# Reading a minibinder interface, one step at a time

The target is a nuclease homologue from Alphaproteobacteria, possibly a single domain of it: MLTAAIIVCASLYAIDGDTAKCDGTNLRMLGDGTPYVDGVDTPESGKRAKCPYERQLAEKATRRFAELLRDPNLTIEDSGERGPFNRPLVRFRLGDGRTAGAILLSEDLARVWHRGRHIDWCR

The starting design is a 69-residue minibinder: QEQSGSLRIEVGGMRIRITGVKGISRRAVRQLAALAKRMSRSDFRRLLRRIARRNPRLAREVEREARAQ

Here is the predicted structure of the unmutated complex.
Amino acid sequence: MLTAAIIVCASLYAIDGDTAKCDGTNLRMLGDGTPYVDGVDTPESGKRAKCPYERQLAEKATRRFAELLRDPNLTIEDSGERGPFNRPLVRFRLGDGRTAGAILLSEDLARVWHRGRHIDWCR
Amino acid sequence: QEQSGSLRIEVGGMRIRITGVKGISRRAVRQLAALAKRMSRSDFRRLLRRIARRNPRLAREVEREARAQ
């Protein structure tokens, strides 16, 4: 029998546009659950950014994700799967039923990510 | 480093993992209190008792918040 799985964090904050730290554990954002989406990805910041536009967009994505994490009715749904570096893959669900991933995708602050594919934010 | 302990609870058909269980945060209190609407009253009391065994103050804050919601 499948059961709902929820993580409750005492401390939660955005590290970048698709990763949050929950009491010392990095939680990686899972896609919004569509069957053809392996995940979502946000632009890289700092020295990993390949152009100023990517760096600027990464800052926006991080700020927006942080705003979404402050939803007072936020829940963290644990998929039970792990990504690279053994990070839990989770959905950040807002009180209105939307996920943070879906919102970032709709605002062009994230793109659908597929394993083995490189996203070029500078085009 | 929050007391790296986490508490795993199975109640009301839900699996709940509370990280940083020795601390108190408004977010955690609000999230746990909201579960009162997703399980029976008796299951929610079970949840509170499990939390209280690790952090009695957290359990009291969750109960207070659940009554306010």
């Amino acid at each position: 029998m499948l059961t709902a799985a929820i993580i409750v964090c005492a401390s939660l904050y955005a590290i970048d546009g698709d990763t949050a730290k929950c009491d010392g554990t990095n939680l990686r954002m899972l896609g919004d659950g569509t069957p053809y989406v392996d995940g979502v990805d946000t632009p890289e910041s700092g020295k990993r950014a390949k152009c100023p536009y990517e760096r600027q967009l990464a800052e926006k994505a991080t700020r927006r994700f942080a705003e979404l994490l402050r939803d007072p009715n936020l829940t963290i749904e644990d998929s039970g799967e792990r990504g690279p570096f053994n990070r839990p893959l989770v959905r950040f669900r807002l009180g209105d039923g939307r996920t943070a991933g879906a919102i970032l995708l709709s605002e062009d602050l994230a793109r659908v990510w597929h394993r083995g594919r490189h996203i070029d934010w500078c085009r | 480093q929050e007391q790296s302990g986490s508490l795993r609870i199975e109640v009301g058909g839900m699996r709940i993992r509370i990280t940083g269980v020795k601390g108190i945060s408004r977010r955690a209190v609000r999230q746990l209190a909201a579960l009162a609407k997703r399980m029976s009253r008796s299951d929610f009391r079970r949840l509170l008792r499990r939390i209280a065994r690790r952090n009695p103050r957290l359990a009291r804050e969750v109960e207070r918040e659940a009554r306010a919601q």

The site centers on a target strand running from Ala4 to Val8, with neighboring loops and a second segment around Pro72 to Glu77. The binder's second strand pairs with the first of these through backbone hydrogen bonds from Arg15, Arg17 and Thr19. Its first helix lies alongside, placing Leu32 against target Val8 and Leu35 against target Ile6.

All structures and effects here come from a prediction model and may differ from real binding. Each step is compared with the parent sequence, the best design up to that point.

## 1. What does Leu35→Val do in the first helix?

Predicted affinity falls. Leucine packs against target Ile6, whereas the shorter valine only grazes it. Binder Gln31 gains a hydrogen bond to the backbone of target Cys9, but binder Thr19 loses its packing on target Cys22. Valine is still hydrophobic, so its shorter reach or its poorer fit in a helix may be the problem.

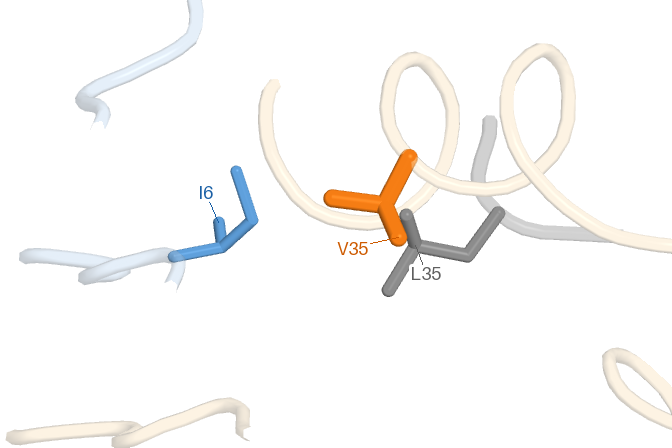
Leu35→Val beside target Ile6, with the old side chain gray, the new one orange and target residues blue. Dashes in these pictures mark polar contacts in a single prediction; the text counts only contacts that most of the models share.

## 2. How do Glu2→Lys, Leu32→Phe and Leu35→Arg fare together?

The calculation strongly disfavors them and finds no reliable binding pose. Glu2 has no lasting target contact in the parent, so suspicion falls on the helix. There, a rigid ring replaces the leucine on target Val8 and a charged group replaces the one on target Ile6, though their effects cannot be separated.

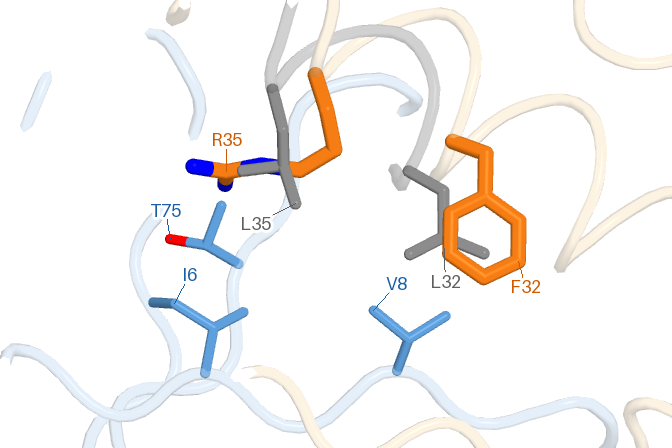
Leu32→Phe and Leu35→Arg with target Ile6, Val8 and Thr75.

## 3. What follows from Arg15→Pro, Gln31→Leu and Leu32→Tyr?

Predicted affinity falls sharply, and the model cannot place the binder with confidence. Arg15 normally pairs with the backbone of target Ala4 and Ile6, and proline lacks the amide hydrogen such pairing uses. Leucine also cannot reproduce Gln31's hydrogen bond to the target Leu74 backbone, while tyrosine adds bulk at target Val8. Any of these could contribute.

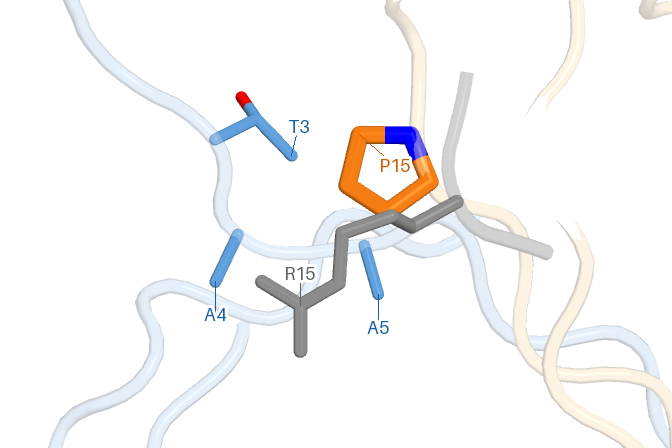
Arg15→Pro with target Thr3, Ala4 and Ala5.

## 4. What happens with Leu35→Asn?

This mutation is predicted to be deleterious. Asparagine is close to leucine in size but polar, and it keeps no steady contact with target Ile6. Taken with the valine result, this suggests that the position needs a side chain both hydrophobic and long enough to reach.

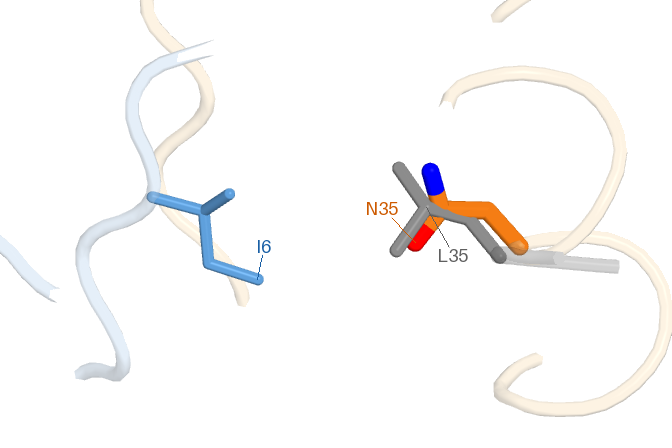
Leu35→Asn beside target Ile6.

## 5. Where do Arg15→Leu, Ile18→His and Leu35→Pro lead?

The combination is predicted to be strongly deleterious, leaving no dependable pose. Proline removes the leucine on target Ile6 and probably distorts the helix. Histidine brings polarity to a strand position that brushes target Val8. Leucine at 15 could in principle keep the backbone pairing, but this step cannot test it separately.

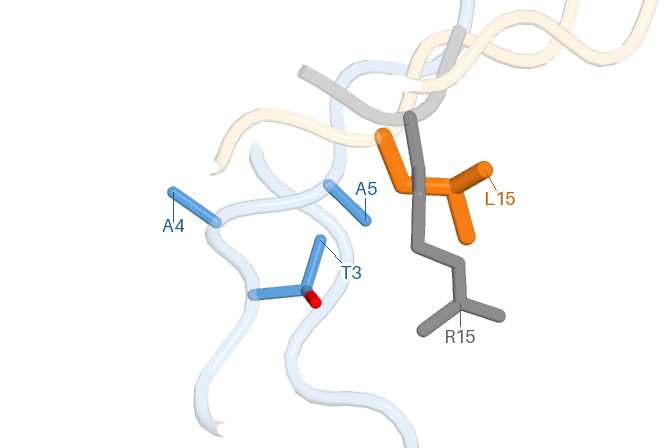
Arg15→Leu with target Thr3, Ala4 and Ala5.

## 6. What about Arg27→Tyr, early in the first helix?

Predicted affinity falls. Like arginine, tyrosine packs on target Leu12 and hydrogen-bonds to the backbone of target Leu69. Further away, binder Thr19 loses its packing on target Cys22, but the local contacts do not explain the result.

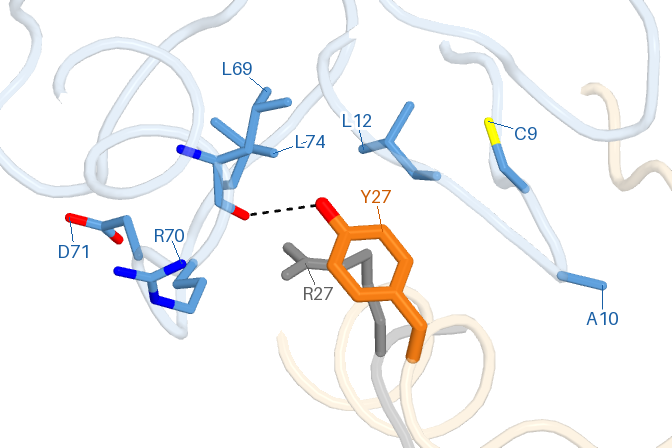
Arg27→Tyr among target Cys9, Ala10, Leu12, Leu69, Arg70, Asp71 and Leu74.

## 7. What is the effect of Arg17→Ala in the second strand?

It is predicted to be neutral, and the parent stays. Alanine keeps the backbone hydrogen bonds to target Ile6 and Val8 and removes a positive charge near target Arg82, while binder Thr19 again loses target Cys22. Position 17 seems to contribute mainly through its backbone, although a small gain and loss could be canceling.

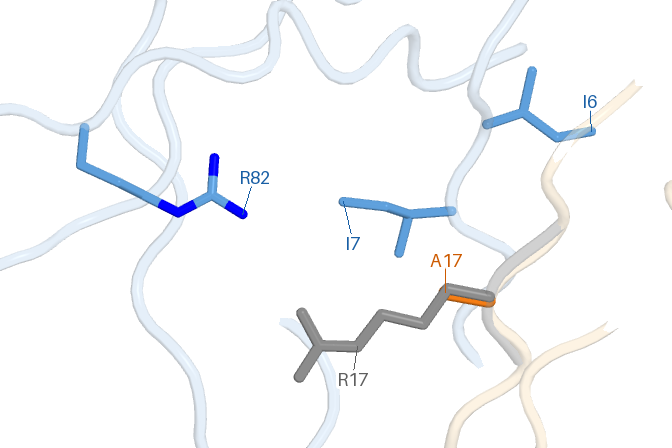
Arg17→Ala with target Ile6, Ile7 and Arg82.

## 8. How does the design respond to Arg17→Tyr, Leu32→Trp and Arg38→Met?

Predicted affinity drops steeply, with no trustworthy placement on the target. Arg17 has just proved replaceable, at least by alanine, and Arg38 only skims target Ile6. Tryptophan crowding the space where Leu32 meets target Val8 is a plausible cause, but it is not isolated.

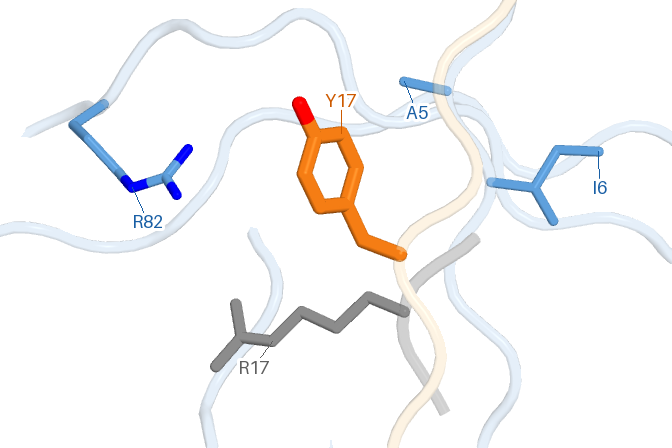
Arg17→Tyr, overlaid on the parent's pose, with target Ala5, Ile6 and Arg82.

## 9. What comes of Ile18→Pro, Gly20→Ala and Ser25→Asn?

The set is heavily disfavored by the calculation, which settles on no convincing pose. Proline enters the pairing strand beside target Val8, and alanine restricts a loop glycine lying near target Ala10 and Asp23. Asparagine replaces a small serine that both packs on target Ala10 and hydrogen-bonds to its backbone. Each could disturb the local geometry.

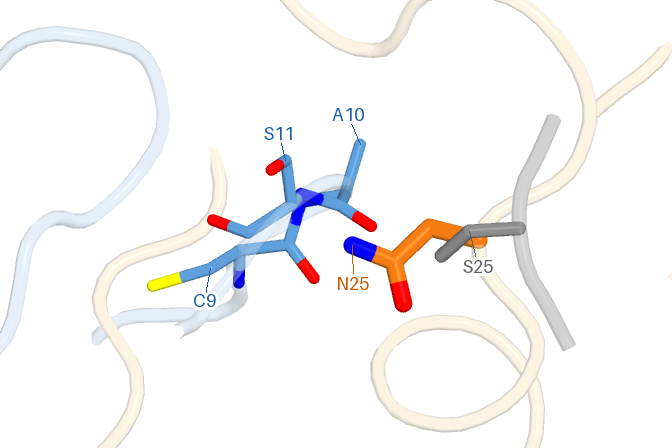
Ser25→Asn, overlaid on the parent's pose, with target Cys9, Ala10 and Ser11.

## 10. What does Gly13→Trp do in the loop before the second strand?

Predicted affinity holds roughly level, so the parent is retained. Glycine lightly touches target Thr3 and Ala4, and tryptophan lightly touches target Leu2 and Thr3. The large ring apparently finds room at this edge of the site but no surface to settle against.

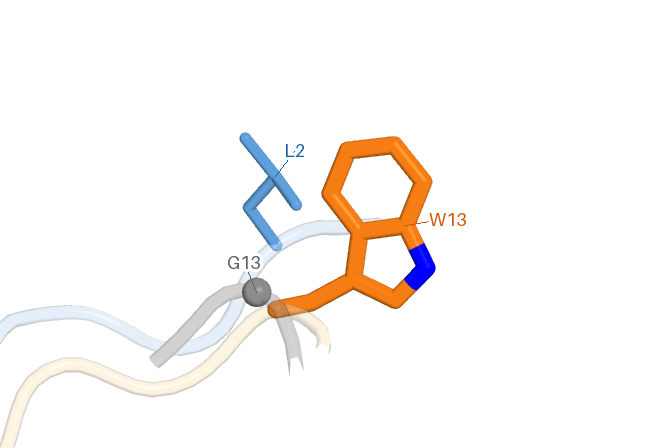
Gly13→Trp beside target Leu2.

## 11. How does Arg15→Ile fare?

The calculation is indifferent, and the mutation is not kept. Isoleucine preserves both the packing on target Thr3 and Ala5 and the backbone pairing with target Ala4 and Ile6. Arginine's positive charge therefore looks dispensable here.

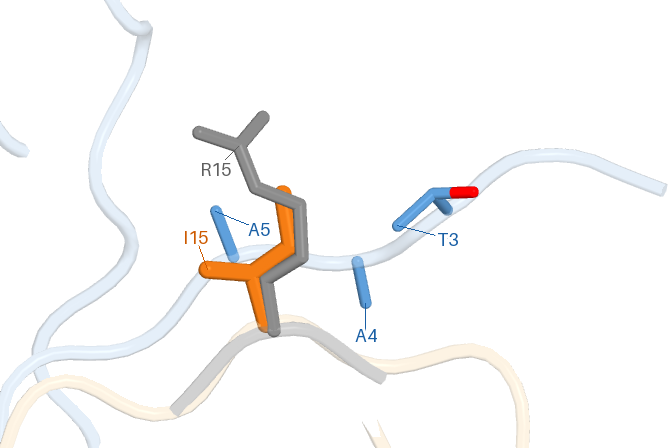
Arg15→Ile with target Thr3, Ala4 and Ala5.

## 12. What happens with Met14→Phe in the second strand?

Predicted affinity rises, and this variant becomes the parent sequence. Methionine only grazes target Ala4, whereas phenylalanine packs against both Ala4 and Ile6. Side chains alternate faces along a strand, so these two target residues form one nonpolar patch, which a broad ring probably covers better than a flexible chain.

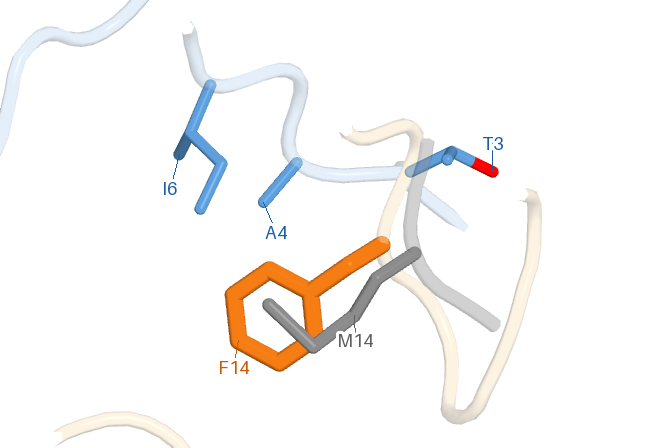
Met14→Phe with target Thr3, Ala4 and Ile6.

## 13. What follows from Gln1→Asn, Arg15→Asp and Arg27→Thr?

Together they are predicted to be beneficial, and all three pass into the parent sequence. Position 1 still has no steady target contact. Asp15 keeps the backbone pairing but gives up packing on target Ala5. Thr27 loses arginine's hydrogen bond to target Leu69 and only brushes target Cys9, Ala10 and Leu12.

The new contacts appear elsewhere on the first helix: Ala28 forms a backbone hydrogen bond with target Cys9, while Ala34 packs on target Asn73 and Lys37 hydrogen-bonds to it. A smaller residue at 27 may let the helix settle differently, but no single mutation can be credited.

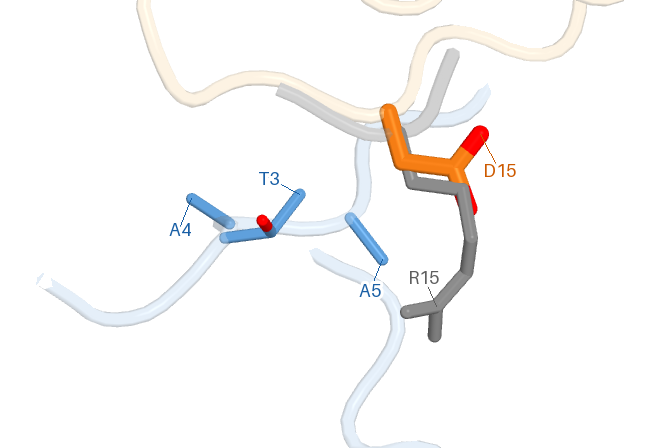
Arg15→Asp with target Thr3, Ala4 and Ala5.

## 14. Where do Phe14→Glu, Gly20→Ala and Gln31→Pro lead?

Predicted affinity falls a long way, and no reliable pose remains. Glutamate puts a charge where the ring covers target Ala4 and Ile6. Proline interrupts the helix at Gln31, which in this parent packs on target Val8 and hydrogen-bonds to the target Cys9 backbone. With these alongside it, the loop mutation at 20 cannot be judged.

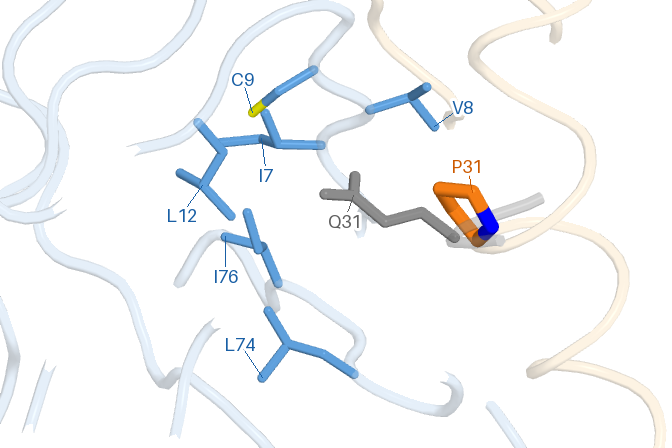
Gln31→Pro among target Ile7, Val8, Cys9, Leu12, Leu74 and Ile76.

## 15. What about Ser6→Glu, Ile16→Val and Ser42→Ala?

The trio is predicted to be neutral and is set aside. Binder positions 6 and 42, in the first strand and second helix, have no steady target contact before or after. Valine at 16 skims target Ile6 and Val8 just as isoleucine does. Binder Arg38 now lies near the like-charged target Arg93, with no evident net cost.

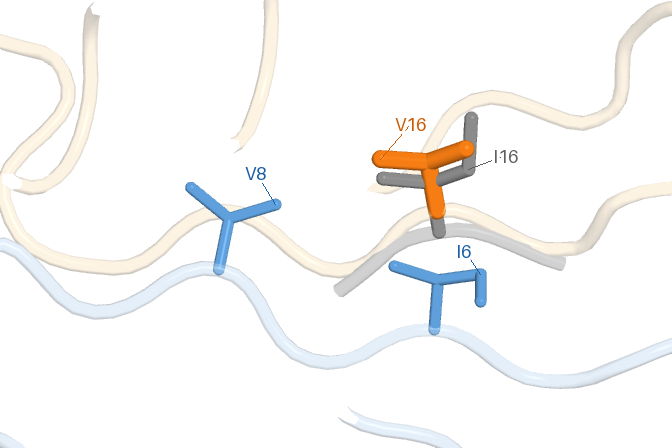
Ile16→Val with target Ile6 and Val8.

## 16. How do Arg17→Ile, Arg30→Phe and Gln69→Ile fare together?

The calculation disfavors them. Ile17 retains the backbone pairing with target Ile6 and Val8. On the helix, Phe30 packs against target Pro72, which arginine only grazes, and the terminal Ile69 remains in slight contact with target Asn73. These contacts do not account for the decline, though leaving three new hydrophobic side chains partly exposed might.

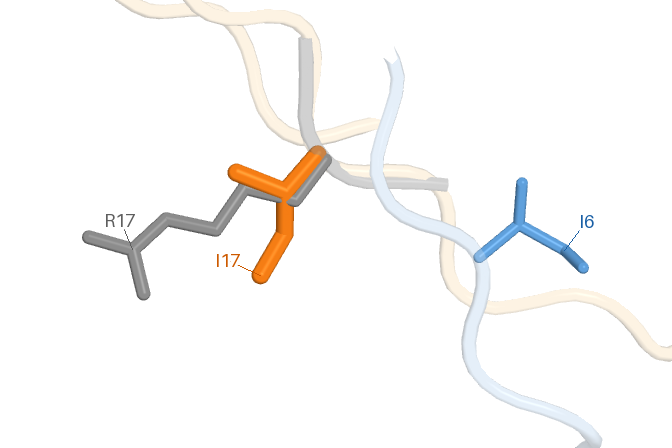
Arg17→Ile beside target Ile6.

## 17. What comes of Ile18→Gln, Gly20→Phe and Ser25→Arg?

They are predicted to be highly deleterious, and the binder's position becomes uncertain. Ile18 packs on target Val8 in this parent, a role poorly suited to polar glutamine. The other two mutations put large side chains in place of small residues beside target Ala10. As in step 9, the region resists being changed all at once.

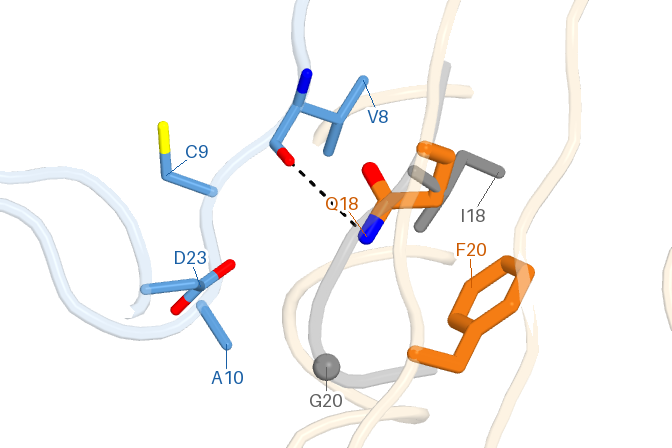
Ile18→Gln and Gly20→Phe with target Val8, Cys9, Ala10 and Asp23.

## 18. What is the effect of Leu32→Tyr, Lys37→Pro and Gln69→Asn?

Predicted affinity falls sharply. Tyr32 still packs on target Val8, so an aromatic ring here need not abolish that contact, and Asn69 stays at the fringe near target Asn73. Pro37 loses lysine's hydrogen bond to target Asn73 and probably strains the helix. That makes proline a leading suspect without clearing tyrosine.

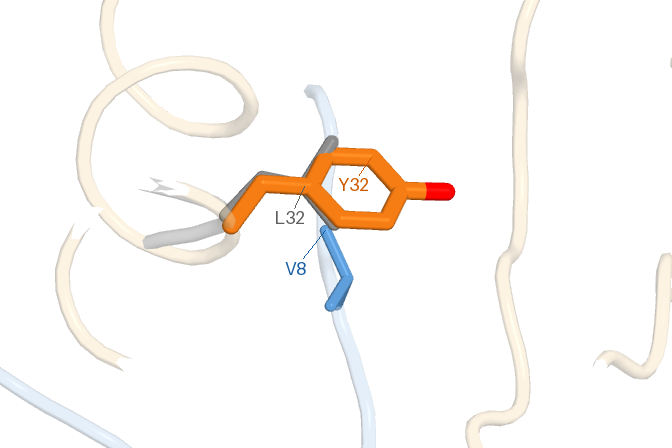
Leu32→Tyr beside target Val8.

## What this target wants

The best design comes from step 13, carries Gln1→Asn, Met14→Phe, Arg15→Asp and Arg27→Thr, and is favored over the start by the calculation: NEQSGSLRIEVGGFDIRITGVKGISRTAVRQLAALAKRMSRSDFRRLLRRIARRNPRLAREVEREARAQ

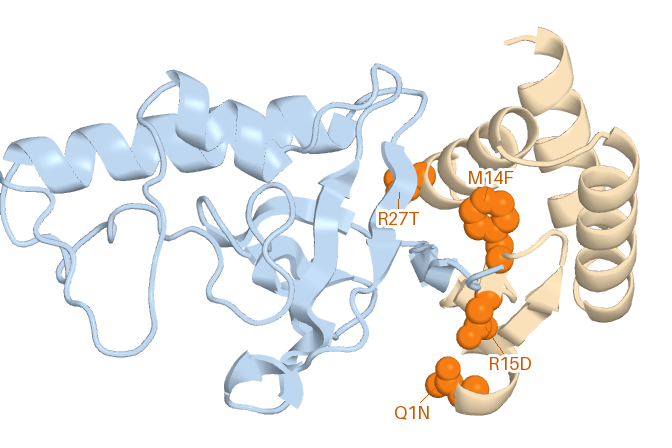
The final complex, with the target pale blue, the binder pale orange and side chains that differ from the start as orange spheres.

The predictions favor a binder that extends the target's strand. In the confidently modelled final complex, binder Gly13, Asp15, Arg17 and Thr19 pair with the target backbone from Ala4 to Val8. Position 15 accepts quite different side chains and position 17 tolerates alanine, so backbone geometry appears to matter most there.

Beside that pairing, the predictions favor nonpolar cover: an aromatic ring at binder position 14 over target Ala4 and Ile6, a full-length leucine at 35 on target Ile6, and Ile18 and Leu32 on target Val8.

Polar contacts line the edges. Binder Thr19 hydrogen-bonds to target Asp23, Ser25 to the target Ala10 backbone, and Ala28 and Gln31 to the target Cys9 backbone. Further along the helix, Lys37 reaches target Asn73, while Arg38 hydrogen-bonds to target Thr75 and forms a salt bridge with target Glu77.

The calculation argues against a shorter or polar residue at binder position 35 and against tyrosine at 27. On weaker evidence, since these mutations appear only in combinations, it also favors avoiding proline in the pairing strand or first helix, aromatic rings at 32, polar residues at 14 and 18, and larger side chains at 20 and 25.